# A nanobody against a ferredoxin family protein: substitutions at the modelled interface

The target was a ferredoxin family protein from Candidatus Hydrogenedentes, and the binder was a nanobody. Both chains are numbered sequentially as shown.

Target sequence: MAKVSAPSRDGLKGTVAAILIDSGRCKGCGLCVESCPRNLIGMSDSLNAGGYHPACLRESAGCTGCAQCAMVCPDVAIEVVRGEAGDQLWK

Starting nanobody, the initial parent sequence: QVQLQESGGGLVEAGGSLRLSCLGSGLFGSLLLNGWFRQAPGKEREFVASIWTRGSSTNYADSVKGRFTISRDNAKNTVYLQMSSLKPEDTAVYYCAGMDSFRREVWGQGTQVTVSS

This is the structural model for those sequences.
Amino acid sequence: MAKVSAPSRDGLKGTVAAILIDSGRCKGCGLCVESCPRNLIGMSDSLNAGGYHPACLRESAGCTGCAQCAMVCPDVAIEVVRGEAGDQLWK
Amino acid sequence: QVQLQESGGGLVEAGGSLRLSCLGSGLFGSLLLNGWFRQAPGKEREFVASIWTRGSSTNYADSVKGRFTISRDNAKNTVYLQMSSLKPEDTAVYYCAGMDSFRREVWGQGTQVTVSS
Repeated sequence: MAKVSAPSRDGLKGTVAAILIDSGRCKGCGLCVESCPRNLIGMSDSLNAGGYHPACLRESAGCTGCAQCAMVCPDVAIEVVRGEAGDQLWK
Repeated sequence: QVQLQESGGGLVEAGGSLRLSCLGSGLFGSLLLNGWFRQAPGKEREFVASIWTRGSSTNYADSVKGRFTISRDNAKNTVYLQMSSLKPEDTAVYYCAGMDSFRREVWGQGTQVTVSS
């Protein structure tokens, strides 16, 4: 299931934006690559367990959290992450 | 693929300062998060500090707040840990870490920091 929020008129509400990609769900359709307005997403050279090249974030510093990629993903593989929970992601 | 290499460890007197560096290679810019961890002899590895690549938001373990500062220089593909007011209990192997968009972790080999009394 896609976890998305619409971008606000103020742009980057919240302090941090990034995407997480469930490589096991991704079947490599490439729609997210085309949808990213900052061109931050590419396809991995490695195969996942399903035999697909999943999408991957090539450059994280430009991500605005706009969620265009998550909204178009037919595999529900993309989560937009906001907030300051960096240590919790490692837990 | 990303590789991380720590440097800057060594012996320092209590109350002193030391700056650790973590040089990233490969697809370093694809990491969404970097951090430092440490492992003292006979103890489990523990979180020290983290920094988000976007926006430079930081988090610290309570034991190091006010004494350690994490930073990142994107032009140099380097993450730093500035340590000050060092104590003997800060003695440990310090590890640089990163996380990519798949939640996969990458780790350096570690650098020894020894704080003498």

Every structure and every effect on binding described here was computed, not measured: a structure prediction model proposed each complex, and its scoring of the interface decided how each mutant ranked.

## G29S + S101Q

The mutant combining G29S in CDR1 with S101Q in CDR3 ranked far lower than the parent sequence, which was kept. In the parent, the backbone of binder G29 hydrogen-bonded to target S60. Binder S101 sat against target L57, its side chain hydrogen-bonding to the L57 backbone, while its own backbone paired with that of target I21. Neither new side chain was placed reliably by the model, so there were no new contacts to compare. Glutamine is much longer than serine, and may have been hard to fit where S101 had lain close to the target. This pair alone could not show how the loss divided between the two positions.

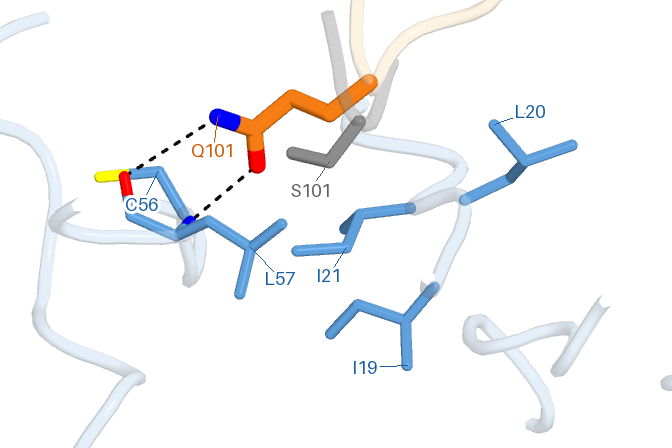
Close-up of S101Q with target residues I19, L20, I21, C56 and L57; the old side chain is gray, the new one orange and the target's residues blue. Each close-up shows one of several predicted models, with close polar atoms joined by dashes; the text goes by what most predictions agree on, which may be fewer bonds.

## S101Q

With G29 left intact, the S101Q mutant was still predicted to bind more weakly than the parent sequence, which stayed in place. The substitution was therefore unfavorable by itself, though the drop was smaller than when G29S accompanied it, which suggests that G29S added a penalty of its own. The parent's S101 had held target I21 through its backbone and target L57 through its side chain. Q101 again had no dependable position. The likeliest reason is size: glutamine keeps serine's polarity but needs considerably more room.

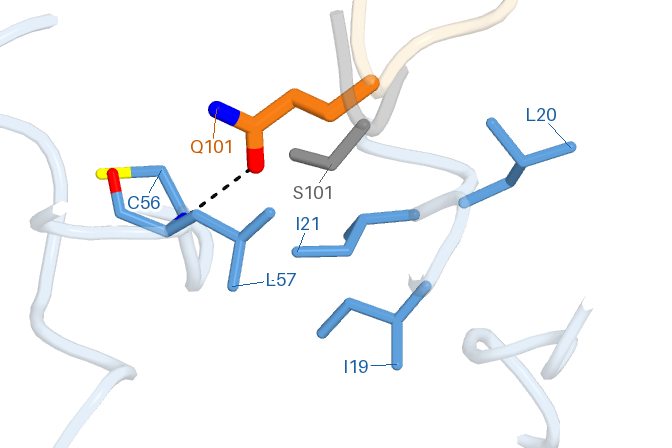
Close-up of S101Q as a single substitution, with target residues I19, L20, I21, C56 and L57.

## R54A

In CDR2, the R54A mutant ranked far higher than the parent sequence and replaced it. Binder R54 had lain against target A61 and C63, and its side chain had hydrogen-bonded to the backbone of C63. A54 gave up that hydrogen bond but kept contact with both residues and added target A17. Nearby, the backbone of binder S30 gained a hydrogen bond to target S60, and binder T53 now touched S60 as well. A small, nonpolar side chain probably suits these small neighbors better than a long, charged one, at a predicted gain that outweighed the lost hydrogen bond.

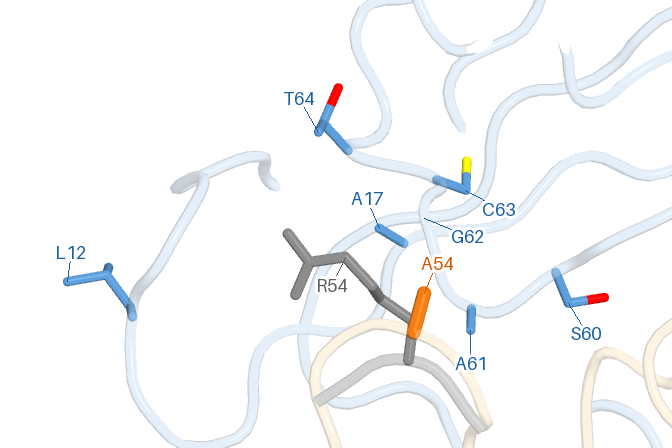
Close-up of R54A with target residues L12, A17, S60, A61, G62, C63 and T64.

## F102T + E105Y

Two CDR3 substitutions, F102T and E105Y, gave a mutant predicted to bind more weakly, so the R54A design remained the parent sequence. Binder F102 had been surrounded by target I21, S23, A55 and C56; T102 reached only S23. At the other position, Y105 kept E105's contact with target W90 and added a side-chain hydrogen bond to the backbone of target L89. The loss of the aromatic ring at 102 is a plausible cause, since threonine is too small to cover the same surface. Because the substitutions were made together, the effect of E105Y remained unknown.

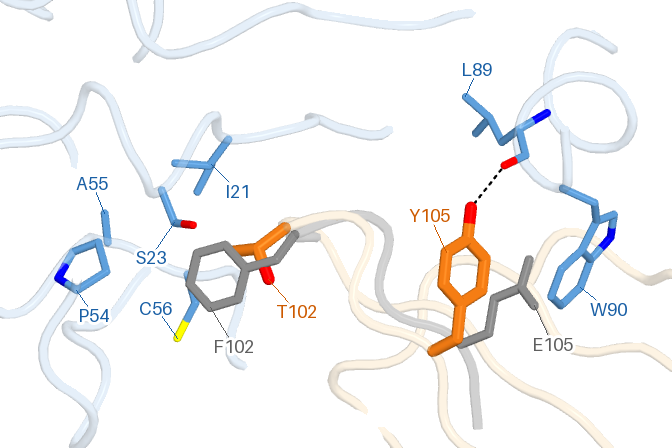
Close-up of F102T and E105Y with target residues I21, S23, P54, A55, C56, L89 and W90.

## L33N

The L33N mutant, altered only in CDR1, ranked lower than the parent sequence and was not carried forward. Binder L33 had packed against target L89 and W90. N33 stayed beside W90 and formed a hydrogen bond to it, but contact with L89 disappeared. Elsewhere, binder F47 lost target D87, and both S30 and T53 lost contacts with target S60. Asparagine is polar, and the new hydrogen bond apparently did not repay the greasy contact that leucine had made.

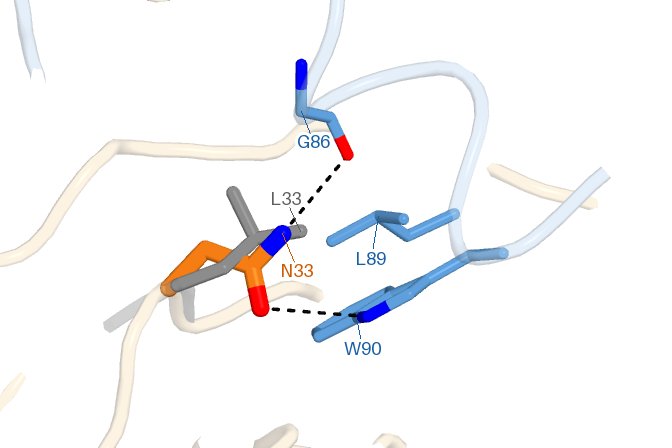
Close-up of L33N with target residues G86, L89 and W90.

## G29L + L31I + N34S + S101N

This mutant joined three CDR1 substitutions, G29L, L31I and N34S, to S101N in CDR3. It ranked far lower, leaving the parent sequence unchanged. The parent's G29 and L31 had each hydrogen-bonded to target S60 through the backbone; L29 made no lasting contact, and I31 only grazed S60. Residue 34 had slight contact with target W90 before and after. N101 kept the backbone pairing with target I21 and its contact with L57, but lost the side-chain hydrogen bond to the L57 backbone. Binder S30 also let go of target R58 and S60, while W52 gained contacts with target G83. The weakened hold on S60 may have contributed, but the four substitutions cannot be separated.

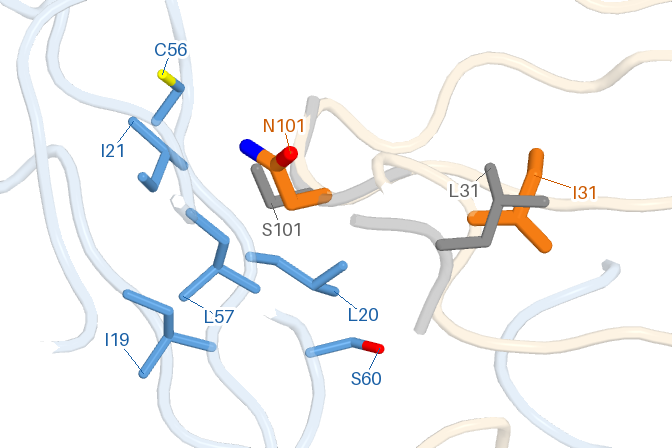
Close-up of S101N and L31I with target residues I19, L20, I21, C56, L57 and S60.

## R103Q

For R103Q, a single substitution in CDR3, the prediction was a large loss of binding, and the parent sequence was retained. Binder R103 had rested against target L89, its only listed contact. The model found no trustworthy position for Q103. Glutamine is shorter than arginine and carries no charge, so either difference could matter, yet one contact with a leucine does not explain so large a fall.

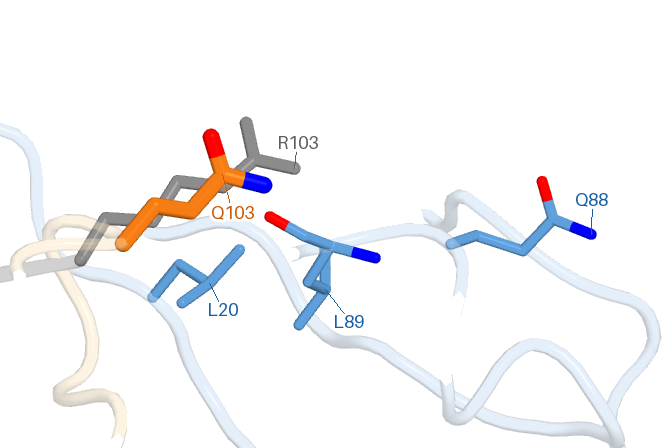
Close-up of R103Q, laid onto the earlier design's pose, with target residues L20, Q88 and L89.

## S57N + D100K

The mutant with S57N in CDR2 and D100K in CDR3 ranked far lower than the parent sequence and was dropped. Both original residues were peripheral: binder S57 lightly touched target G14, T15 and V16, and D100 had marginal contact with L20. Neither replacement was confidently placed. D100K reverses a charge, which may have disturbed the loop or its surroundings, but such faint contacts do not account for the size of the effect. Nor can it be assigned to one substitution.

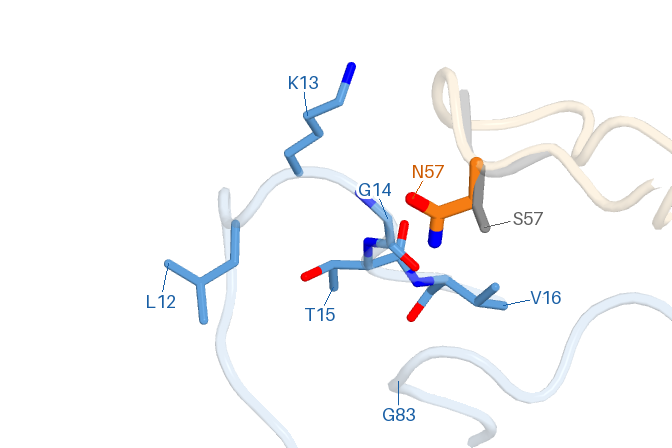
Close-up of S57N, laid onto the earlier design's pose, with target residues L12, K13, G14, T15, V16 and G83.

## T53L + G55L

Placing two leucines in CDR2, through T53L and G55L, was predicted to diminish binding greatly, and the parent sequence stood. Binder T53 had packed against target S60 and A61, whereas L53 only brushed them. G55 had scarcely met target T15; L55 gained a contact with V16. The backbone hydrogen bond from binder S30 to target S60 was also lost. Two bulky side chains probably fitted poorly in a stretch that had held a small residue and a glycine, although the pair does not show which was more harmful.

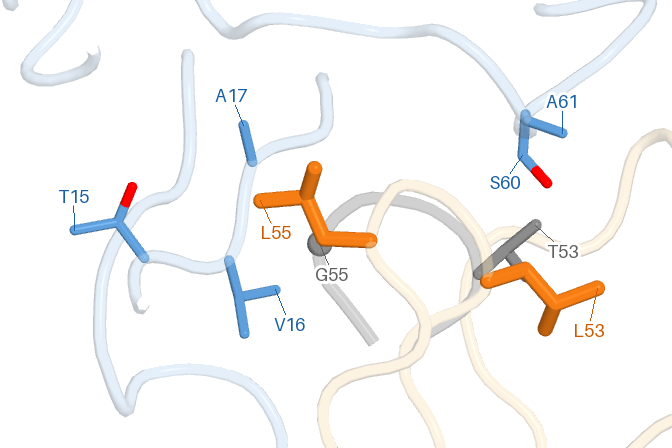
Close-up of G55L and T53L with target residues T15, V16, A17, S60 and A61.

## L32N + W52T

The mutant carrying L32N in CDR1 and W52T in CDR2 ranked far lower than the parent sequence, which again remained. Binder L32 had packed on target A18, and W52 had covered a broader patch formed by V16, A18, A85, G86 and L89. Neither N32 nor T52 was given a reliable position. Both substitutions replaced a large hydrophobic side chain with a smaller, polar one, a poor exchange against a mostly nonpolar surface. The wide reach of W52 makes it a likely contributor, but its share was not isolated.

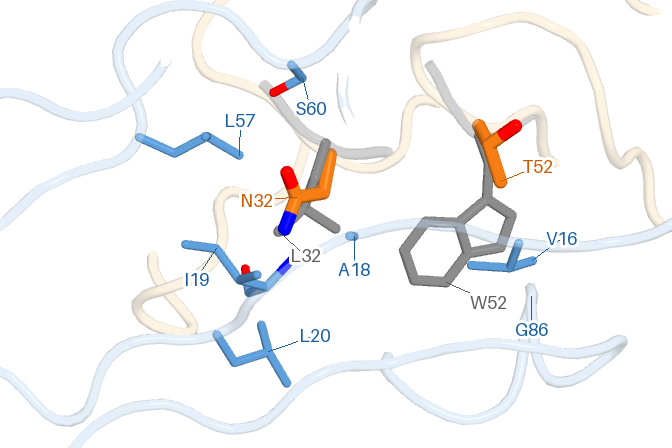
Close-up of W52T and L32N, laid onto the earlier design's pose, with target residues V16, A18, I19, L20, L57, S60 and G86.

## S101T + F102Y

The neighboring CDR3 substitutions S101T and F102Y gave a mutant that was predicted to bind more tightly, and it became the parent sequence. T101 kept the backbone pairing with target I21 and the packing on I21 and L57. Its side-chain hydrogen bond moved from the backbone of L57 to that of I19. Y102 stayed against target I21, S23 and C56, and hydrogen-bonded to the backbone of A55. Tyrosine retains an aromatic ring while adding a hydroxyl group, which may explain part of the gain; the contribution of S101T was not separated.

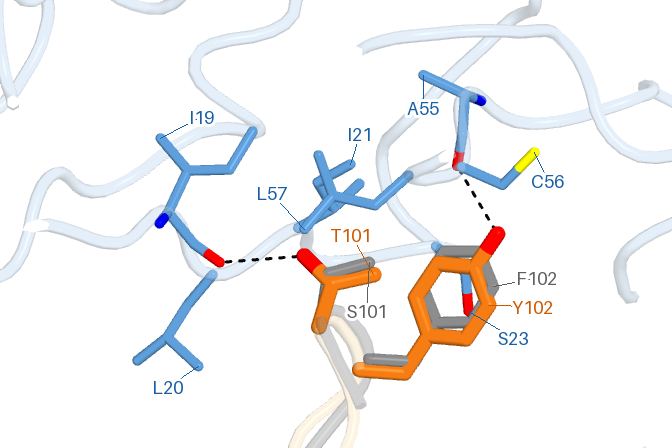
Close-up of F102Y and S101T with target residues I19, L20, I21, S23, A55, C56 and L57.

## A54I

Changing the alanine at position 54 in CDR2 to isoleucine, A54I, produced a mutant that ranked far lower, so the parent sequence did not change. Binder A54 had touched target A61. I54 touched more of the target, packing on S60, A61 and C63, but the surroundings suffered: S30 lost its backbone hydrogen bond to S60 and its contact with L57, and T53 lost S60. Isoleucine's extra bulk probably displaced these neighbors. The result agrees with the gain from R54A, in that both comparisons favored the small side chain.

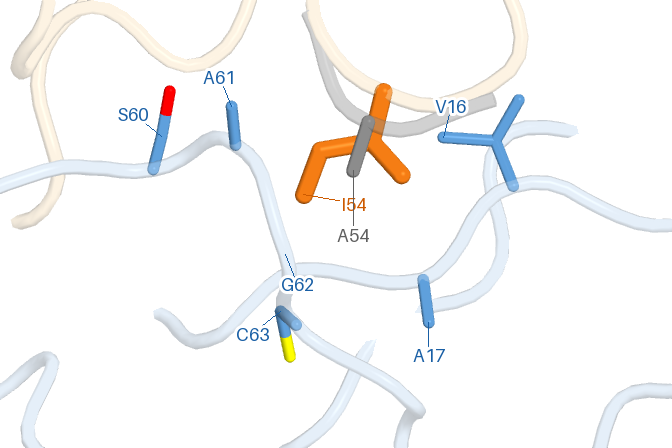
Close-up of A54I with target residues V16, A17, S60, A61, G62 and C63.

## L32V + W52F + S56G + S57V

Four substitutions, L32V in CDR1 with W52F, S56G and S57V in CDR2, made a mutant that ranked higher than the parent sequence and took its place. V32 kept target A18 but lost L20. F52 gave up V16, held A18, G86 and L89, and added A17, V81 and G83. G56 made no lasting contact, much as S56 had barely met T15. V57 now packed on target K13 and G83, where S57 had only skimmed T15 and V16. Binder L33 also gained G86 and L89, and the S50 side chain gained a hydrogen bond to the G86 backbone. Phenylalanine is smaller than tryptophan but still aromatic and hydrophobic, and may have settled more closely here. The gain belongs to the set, not to any one member.

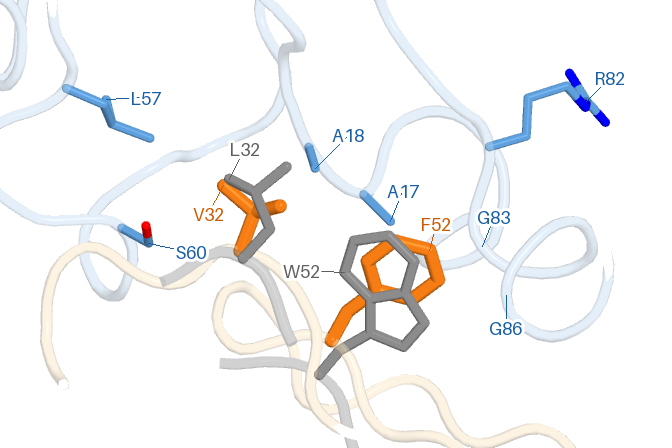
Close-up of W52F and L32V with target residues A17, A18, L57, S60, R82, G83 and G86.

## L33R + Y102N

The mutant with L33R in CDR1 and Y102N in CDR3 was predicted to bind far more weakly, and the parent sequence was kept. R33 formed a salt bridge with target D87 and stayed on W90, but lost the contacts that L33 had made with G86 and L89. N102 hydrogen-bonded to target S23, including its backbone, yet lost the packing of Y102 on I21, A55 and C56 and its hydrogen bond to the A55 backbone. New polar bonds probably did not make up for the hydrophobic and aromatic contacts lost at the two sites, whose separate costs are unknown.

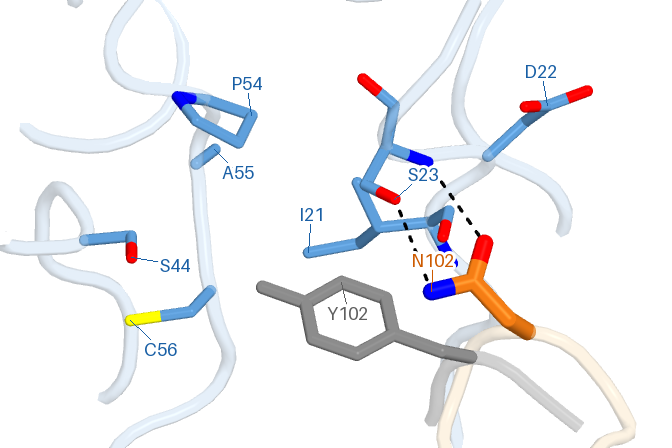
Close-up of Y102N with target residues I21, D22, S23, S44, P54, A55 and C56.

## S30Y + S50G + N59H + M99I

This mutant changed all three CDRs, through S30Y, S50G, N59H and M99I, and ranked far lower than the parent sequence, which was retained. Y30 packed on target C56 and L57 but lost the backbone hydrogen bond of S30 to S60. G50 has no side chain with which to replace the hydrogen bond from S50 to the G86 backbone. H59 packed on G86, losing the N59 side chain's hydrogen bond to the G83 backbone and its contact with E84. I99 kept M99's contacts with target L89 and W90. The missing polar contacts at 50 and 59 may have mattered, though no single substitution can be blamed.

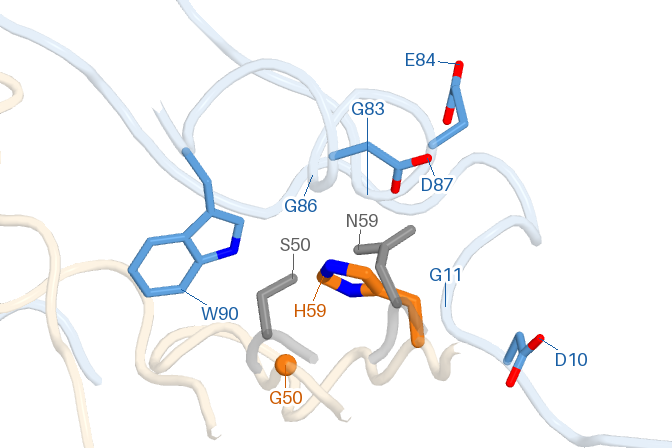
Close-up of N59H and S50G with target residues D10, G11, G83, E84, G86, D87 and W90.

## V32L + Y102F

Restoring the starting residues at two positions, V32L in CDR1 and Y102F in CDR3, gave a mutant predicted to bind more weakly than the parent sequence, which stayed in place. L32 kept target A18 and regained L20. F102 still packed on I21, S23 and C56, but lost contact with A55 and the side-chain hydrogen bond to its backbone. Phenylalanine lacks tyrosine's hydroxyl group, which probably accounts for that missing bond. How much of the lower rank came from V32L was left open.

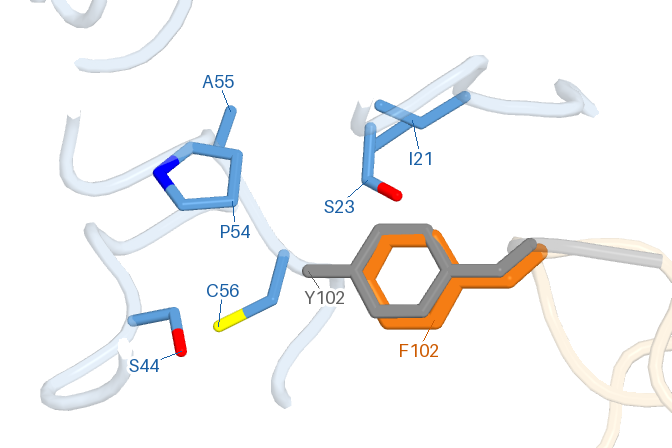
Close-up of Y102F with target residues I21, S23, S44, P54, A55 and C56.

## S30F + L31V + Y102H + E105Q

Combining S30F and L31V in CDR1 with Y102H and E105Q in CDR3 produced a mutant that ranked lower than the parent sequence and was set aside. F30 packed on target R58 but lost S30's backbone hydrogen bond to S60, while V31 kept its own. H102 preserved the hydrogen bond to the A55 backbone and most of the packing, losing only the contact with A55 itself. Q105 stayed on W90, its side-chain hydrogen bond moving from the backbone of K91 to that of W90. With so many contacts kept or exchanged, the modelled interface offers no clear reason for the decline.

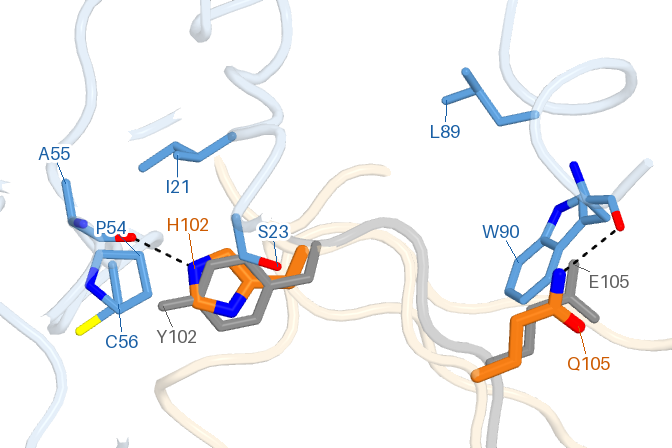
Close-up of Y102H and E105Q with target residues I21, S23, P54, A55, C56, L89 and W90.

## The final design

The best design overall was the L32V + W52F + S56G + S57V mutant, which also carried R54A, S101T and F102Y from the earlier steps. It ranked far higher than the starting nanobody, and its interface was modelled with confidence.

Final nanobody: QVQLQESGGGLVEAGGSLRLSCLGSGLFGSLVLNGWFRQAPGKEREFVASIFTAGGVTNYADSVKGRFTISRDNAKNTVYLQMSSLKPEDTAVYYCAGMDTYRREVWGQGTQVTVSS

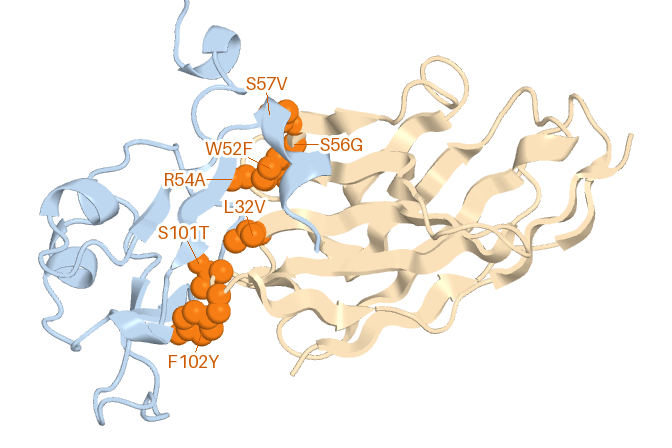
The whole final complex, with the target in pale blue, the binder in pale orange and the side chains that differ from the start as orange spheres.

## What this target wants from a binder

The predictions favor a hydrophobic center. Binder position 33 should stay leucine, facing target G86, L89 and W90: asparagine was unfavorable alone, and arginine was part of a much weaker pair. Position 52 appears to want a large aromatic side chain over target A17, A18, V81, G83, G86 and L89, and position 32 a hydrophobic one on A18, though both were tested only in combinations.

The clearest lesson is at position 54, beside target C63, where alanine was favored over both arginine and isoleucine. In CDR3, glutamine at 101 should be avoided, while threonine came with a gain, bonding to the I19 backbone. At 102, tyrosine fits best with the results, giving target I21, S23, A55 and C56 both a ring and a hydrogen bond; every alternative there was tested alongside other substitutions. Arginine at 103 should be kept, although its contacts do not fully explain why.

At the edge, target S60 is held largely by the backbone of CDR1, and mutants altered at 29, 30 or 31 all ranked lower, always in company with other substitutions. Keeping S50 and N59, whose side chains bond to the backbones of target G86 and G83, is a cautious choice too. In general, the predictions advise against trading buried hydrophobic contact for a new polar bond, and against adding bulk where CDR2 lies close to the target.